# Side-chain swaps in a nanobody against LSm5

The target is U6 snRNA-associated Sm-like protein LSm5 from Blastocystis: MSNTVVPLELIDKSIGARISIITKGDTEFSGILRGFDEYLTMVLEDVTELKYTSEGVTRSKRSSILLNGKNICMLIPGGIEDHEEKN

The starting nanobody, numbered sequentially rather than by an antibody scheme: QVQLQESGGGLVQPGGSLRLSCAASGSVSSVSFYGWYRQDPGKGRELVALIDSSGSTNYAGSVKGRFTISRDNAKNTVYLEMSSLKPEDTAVYYCNAIKVSSGGSVQHFWGQGTQVTVSS

This is the structural model for those sequences.
């Protein structure tokens, strides 16, 4: 897959910046990365959660979240949605 | 440095209830999360429940609706109230505190664990 592997040094450079994390179970988180450990346990703050269900997308806010590294499928610097300009 | 001391484990019948306590001391004002993990022999530790500094909670799917994590900030104590216990809940339960250092490292602090055994 195109951009699913990120070295630890690149994640370290993202501390203090907004990142997006896609997890198992069709849930996405966008938040400010405050820290991580060697197992990719991550603490995010100012979090927007997107949960994809059969009834649509549920959007919610959390002040903080702890993410287990084994549940992470993709890590994207910058944010939840990349609005690519067509044309 | 955070020191954690669990208590309240024991032997209980299926369908029974138990309350675990975790007394926290040391540099506790900057703890981001308290949690309970459990471990079967020969396996890794599994997250059971988390509570953050705002009081927001999160639970493993296998314990949702049966377990409740809470905290008493005046006593620096975290609780896990377990109900409708099943034999598969048998494990050593560990209290966990999580701090984020100024450099962005997630630090885990662990108690020694308390045994919970659910058996008829």
């Amino acid at each position: 897959m195109s951009n699913t592997v990120v070295p630890l040094e690149l994640i370290d450079k993202s501390i203090g910046a907004r990142i997006s994390i896609i997890t198992k179970g069709d849930t996405e988180f966008s938040g400010i990365l405050r820290g991580f450990d060697e197992y990719l346990t991550m603490v995010l703050e100012d979090v927007t959660e997107l949960k994809y269900t059969s009834e649509g997308v549920t959007r919610s806010k959390r002040s903080s979240i702890l993410l287990n590294g084994k549940n992470i499928c993709m890590l994207i610097p910058g944010g939840i949605e990349d609005h690519e300009e067509k044309n | 440095q955070v020191q954690l001391q669990e208590s309240g484990g024991g032997l209980v019948q299926p369908g029974g209830s138990l309350r675990l306590s975790c007394a926290a001391s040391g540099s506790v004002s900057s703890v981001s999360f308290y949690g309970w993990y459990r471990q079967d022999p020969g396996k890794g530790r599994e997250l059971v429940a988390l509570i953050d500094s705002s009081g927001s909670t999160n639970y493993a799917g296998s314990v949702k609706g049966r377990f409740t994590i809470s905290r008493d900030n005046a006593k620096n104590t975290v609780y896990l109230e377990m109900s409708s216990l099943k034999p598969e809940d048998t494990a050593v339960y560990y209290c966990n505190a999580i701090k984020v250092s100024s450099g962005g490292s997630v630090q885990h602090f662990w108690g020694q664990g308390t045994q919970v055994t659910v058996s008829s």

The structures and binding effects described here, however plausible, are computed rather than measured.

## Ile98 to Leu and Val100 to Leu

Swapping the nanobody's CDR3 residues Ile98 and Val100 to Leu is expected to reduce affinity greatly. Originally, Ile98 rests on target Leu66, and Val100 on target Arg34 and Val43. The variant cannot be placed reliably, suggesting that shape matters alongside hydrophobicity at one or both positions.

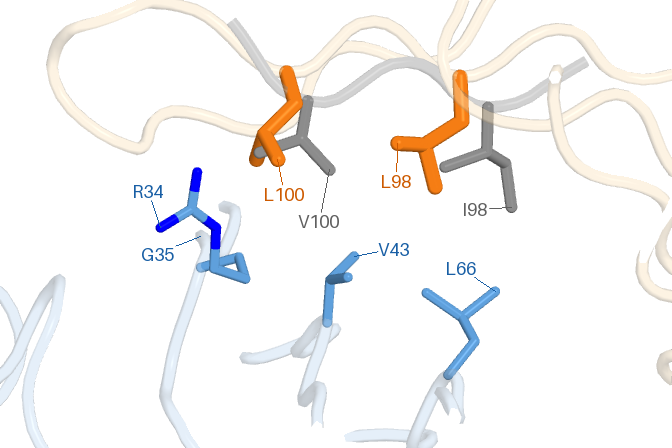
Ile98 to Leu and Val100 to Leu near target Arg34, Val43 and Leu66, with old side chains gray, new ones orange and target residues blue. Here and below, any dashes link polar atoms that lie close in one sampled model; only those that persist from model to model count as bonds in the text.

## Phe33 to Val

With Phe33 to Val in CDR1, predicted affinity falls steeply. The ring lies across target strand residues Val43, Ser64, Ile65 and Leu66. Valine probably cannot cover that patch, and no dependable binding mode emerges.

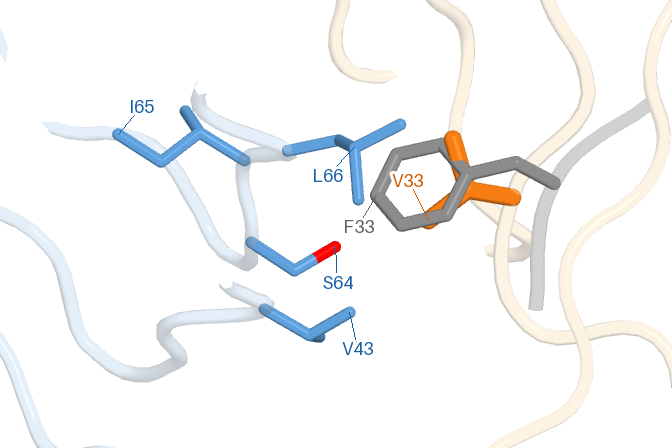
Phe33 to Val beside target Val43, Ser64, Ile65 and Leu66.

## Val106 to Tyr

Val106 to Tyr in CDR3 is predicted to be severely damaging. Valine nestles against target Gly35 and Phe36, pairing backbones with the latter. The variant's placement is uncertain, but a bulky ring may prevent so close an approach.

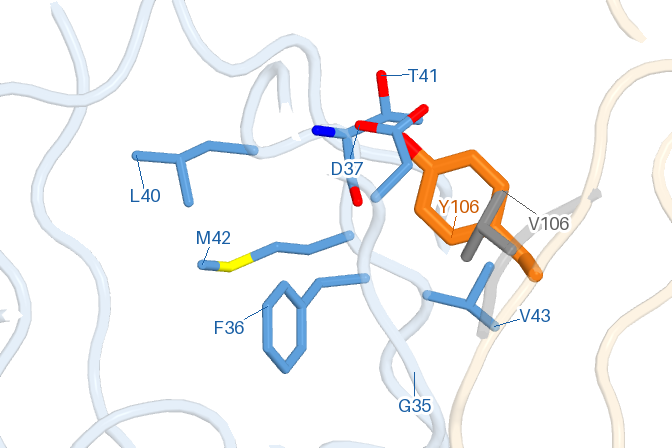
Val106 to Tyr, overlaid on the earlier pose, near target Gly35, Phe36 and Asp37.

## Val28 to Thr, Ile98 to Thr and Ser105 to Arg

This design combines Val28 to Thr in CDR1 with Ile98 to Thr and Ser105 to Arg in CDR3, and ranks worse. Position 28 has no lasting contact either way, and position 105 still only grazes target Phe36. The smaller, more polar Thr98 nearly loses target Leu66, a likely cause that is not isolated here.

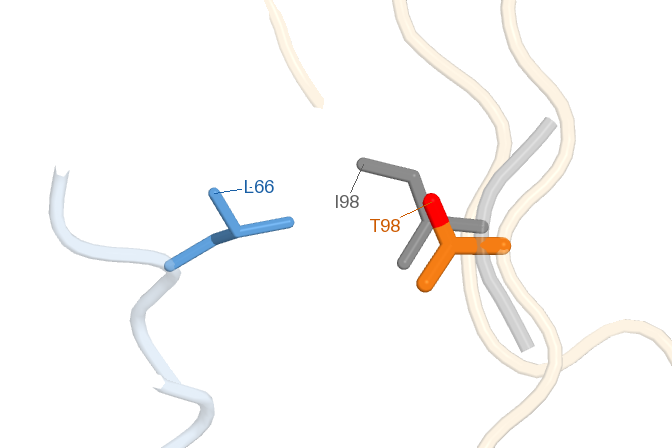
Ile98 to Thr beside target Leu66.

## Ile98 to Val and Gly104 to Ile

With Ile98 to Val and Gly104 to Ile in CDR3, the nanobody is predicted to bind far more weakly. Gly104 originally makes a backbone hydrogen bond with target Phe36, whereas the variant has no convincing fit. Isoleucine may distort the loop, and shortening Ile98 may also contribute.

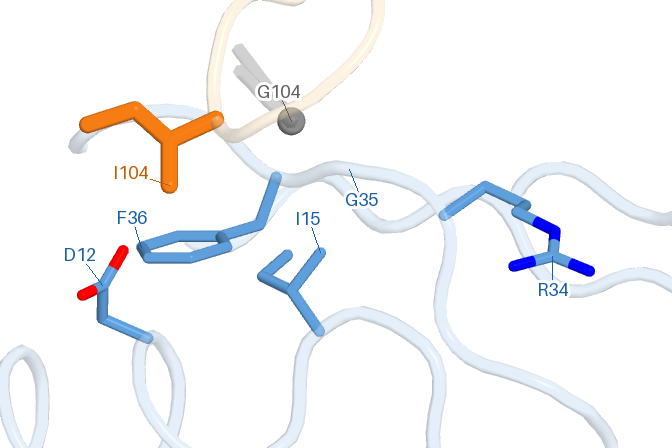
Gly104 to Ile near target Ile15, Gly35 and Phe36.

## Phe33 to Trp, Ser54 to Ala and Val106 to Ile

Predicted affinity falls sharply with Phe33 to Trp, Ser54 to Ala and Val106 to Ile. Ser54 in CDR2 only brushes target Ser63, so crowding at the well-packed positions 33 and 106 seems a likelier cause. The modelled complex is too uncertain to tell.

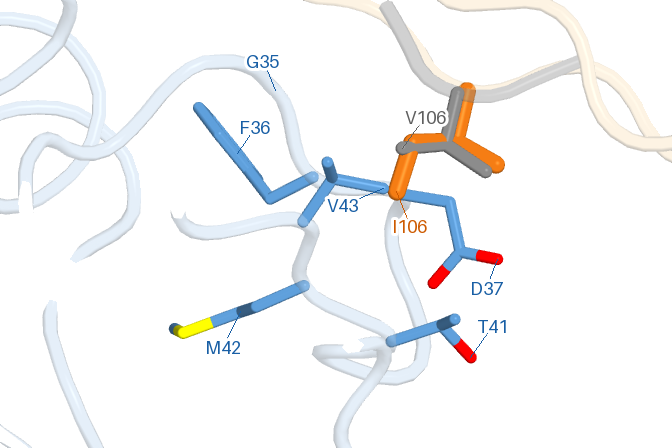
Val106 to Ile near target Gly35, Phe36 and Val43.

## Phe33 to Arg and Asp52 to Glu

Together, Phe33 to Arg and Asp52 to Glu rank far worse. The first brings charge to a largely nonpolar patch, and the second lengthens a CDR2 side chain that hydrogen-bonds to target Ser64. Either could explain why the nanobody finds no settled position.

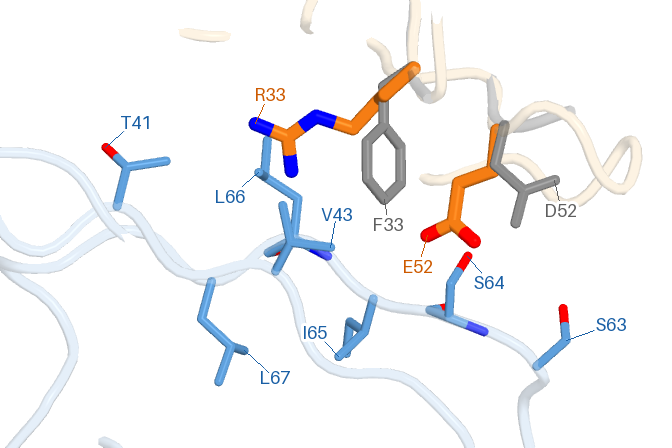
Phe33 to Arg and Asp52 to Glu, overlaid on the earlier pose, near target Val43, Ser64 and Leu66.

## Asn58 to Gln

Asn58 to Gln in CDR2 is expected to enhance affinity. Asparagine merely skims target Arg62, while glutamine hydrogen-bonds to the backbone of target Leu66, apparently thanks to its extra methylene. Nanobody Thr57 also gains a backbone hydrogen bond to target Arg62. This design replaces the starting one as the current lead.

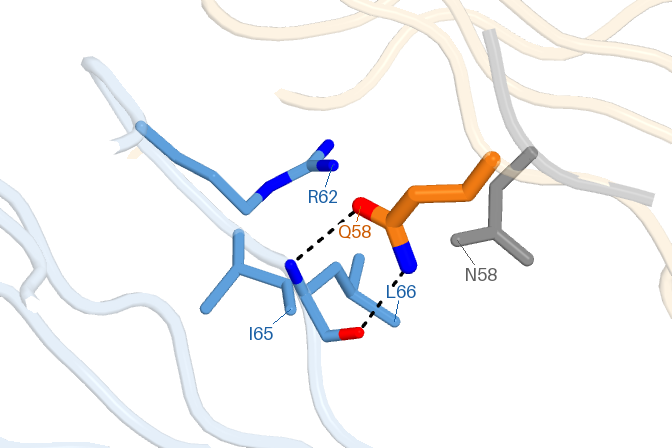
Asn58 to Gln beside target Arg62, Ile65 and Leu66.

## Phe33 to Val alongside Gln58

Repeated on the current lead, Phe33 to Val is again predicted to be highly damaging. Without the ring over target Val43 and Leu66, no credible complex appears. The Gln58 hydrogen bond seems unable to compensate for lost packing.

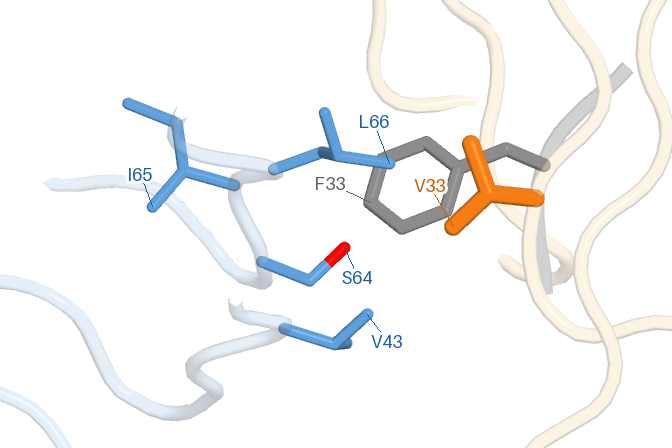
Phe33 to Val against target Val43, Ser64, Ile65 and Leu66.

## Ser105 to Ala

Ser105 to Ala is predicted to be tolerated, ranking about the same. Both residues make only glancing contact with target Phe36, so the hydroxyl probably contributes little. The current lead keeps serine.

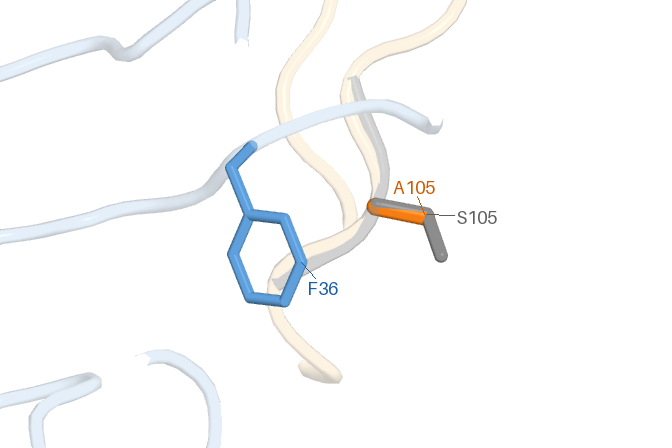
Ser105 to Ala beside target Phe36.

## Asp52 to Ser, Ser54 to Asn and Ser56 to Gln

The CDR2 swaps Asp52 to Ser, Ser54 to Asn and Ser56 to Gln are expected to reduce affinity drastically. In the current lead, Asp52 hydrogen-bonds to target Ser63 and Ser64, Ser54 to target Ser63, and Ser56 to target Arg62. The replacements remain polar yet yield no reliable arrangement, suggesting that reach or the aspartate's charge matters.

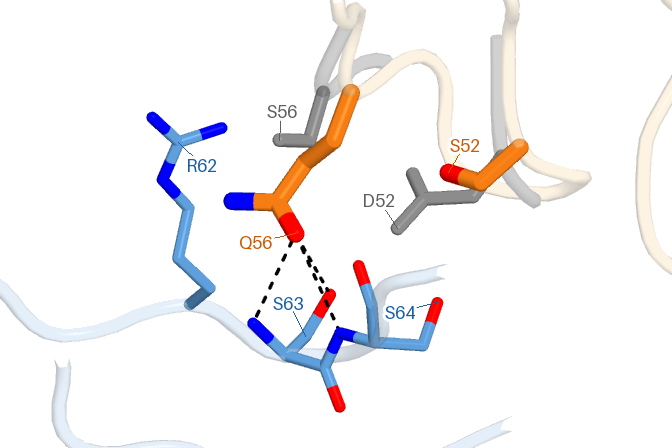
Ser56 to Gln and Asp52 to Ser near target Arg62, Ser63 and Ser64.

## Asp52 to Leu, Ser56 to Arg and Gly104 to Arg

A design with Asp52 to Leu, Ser56 to Arg and Gly104 to Arg ranks far worse. Leucine cannot reproduce the aspartate's hydrogen bonds, Arg56 may repel target Arg62, and Arg104 may disturb backbone pairing with target Phe36. With the binding geometry unresolved, these remain possibilities.

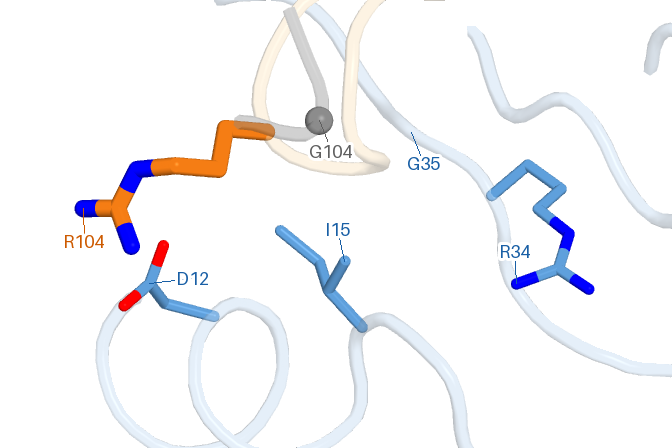
Gly104 to Arg, overlaid on the earlier pose, near target Asp12, Ile15 and Arg34.

## Ser32 to Asp and Gly103 to Thr

Predicted affinity rises with Ser32 to Asp in CDR1 and Gly103 to Thr in CDR3. Ser32 has no consistent partner, but Asp32 forms a salt bridge with target Arg34, to which nanobody Val100 also gains a backbone hydrogen bond. Position 103 hardly meets target Ile15 before or after. Charge pairing is a plausible explanation, though the swaps are not tested separately. Both enter the current lead.

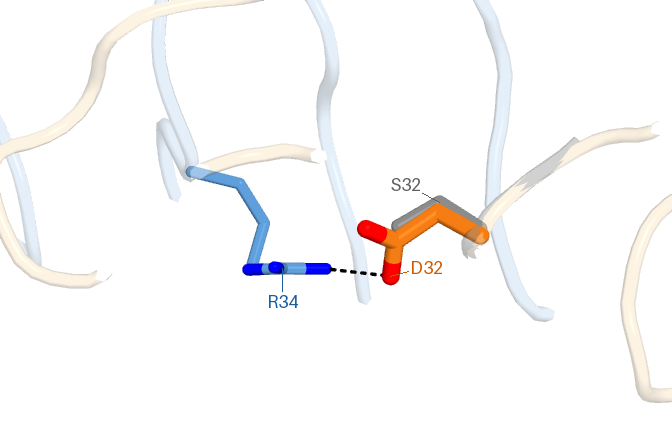
Ser32 to Asp beside target Arg34.

## Tyr34 to Met, Leu50 to Thr and Ser54 to Pro

Swapping nanobody Tyr34 to Met in CDR1, with Leu50 to Thr and Ser54 to Pro in CDR2, is predicted to be advantageous. Neither Tyr34 nor Met34 steadily contacts the target, Thr50 keeps leucine's contact with target Leu66, and Pro54 gives up the hydrogen bond to target Ser63.

Elsewhere, nanobody Gln58 now leans on target Leu66, and His108 in CDR3 recovers its starting hydrogen bond to target Asp37. The benefit may therefore be indirect, through loop adjustment. All three swaps are carried forward.

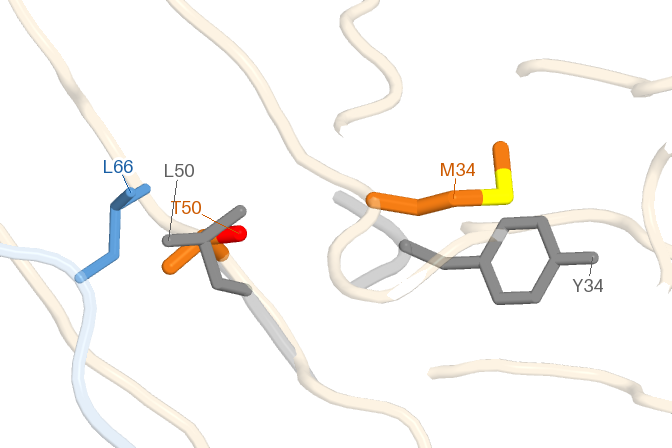
Leu50 to Thr and Tyr34 to Met, shown with target Leu66.

## Ile98 to Val and Val100 to Tyr

The design pairing Ile98 to Val with Val100 to Tyr is predicted to bind much more weakly. Val98 still meets target Leu66, while Tyr100 stays against target Arg34 and Val43 and adds a hydrogen bond to target Glu45. However, nanobody Asp32 loses its salt bridge and Thr50 its packing against target Leu66, losses that seem to outweigh the new bond.

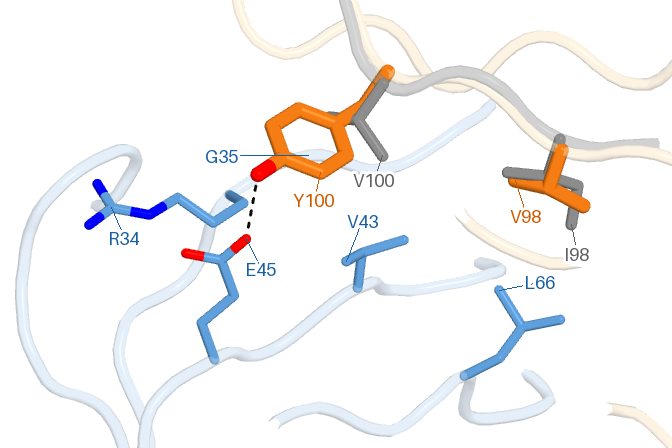
Val100 to Tyr and Ile98 to Val near target Arg34, Val43, Glu45 and Leu66.

## Thr50 to Leu, Gln58 to Asn and Ile98 to Thr

When the reversions Thr50 to Leu and Gln58 to Asn accompany Ile98 to Thr, predicted affinity falls steeply. Leu50 and Thr98 both retain contact with target Leu66. The shorter Asn58 only brushes target Arg62, losing glutamine's packing against target Ile65 and Leu66 and its bond to the Leu66 backbone. That loss probably matters, though the other swaps may share responsibility.

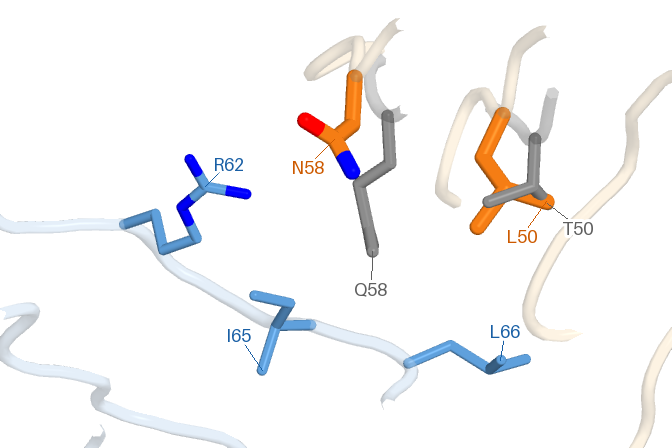
Gln58 to Asn and Thr50 to Leu near target Arg62, Ile65 and Leu66.

## The resulting design

The best design carries Ser32 to Asp, Tyr34 to Met, Leu50 to Thr, Ser54 to Pro, Asn58 to Gln and Gly103 to Thr. It ranks far better than the start, and its interface is modelled with confidence.

Its sequence: QVQLQESGGGLVQPGGSLRLSCAASGSVSSVDFMGWYRQDPGKGRELVATIDSPGSTQYAGSVKGRFTISRDNAKNTVYLEMSSLKPEDTAVYYCNAIKVSSTGSVQHFWGQGTQVTVSS

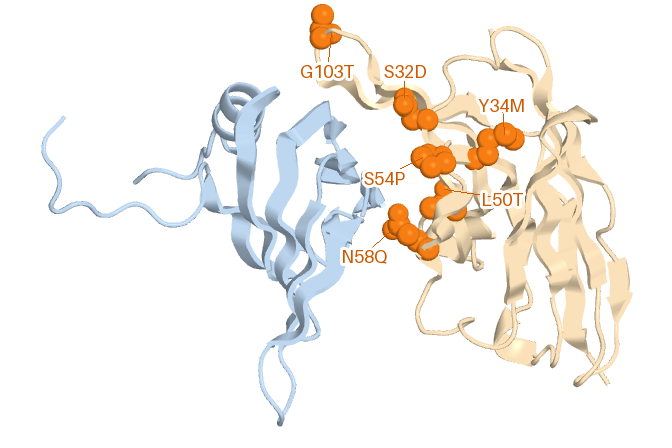
The whole complex, with the target pale blue, the nanobody pale orange and side chains that differ from the start as orange spheres.

## What LSm5 wants from a binder

The predictions favor closely fitted packing around target Val43 and Leu66, supplied by the nanobody's aromatic Phe33 and branched Ile98 and Val100, with Thr50 alongside. They also favor compact Gly104 and Val106 where CDR3 pairs backbones with target Phe36.

Around this core, the preferred polar residues match their partners in charge and reach: Asp32 for target Arg34, Gln58 for the target Leu66 backbone, Asp52 for target Ser64, Ser56 for target Arg62 and His108 for target Asp37. Lightly engaged nanobody positions 54, 103 and 105 accept some change.

The predictions argue most directly against shrinking Phe33, putting a large ring at 106 or shortening Gln58. Combined swaps also counsel against reshaping Ile98, enlarging Val100 or Gly104, and replacing Asp52 or Ser56, even with chemically similar residues.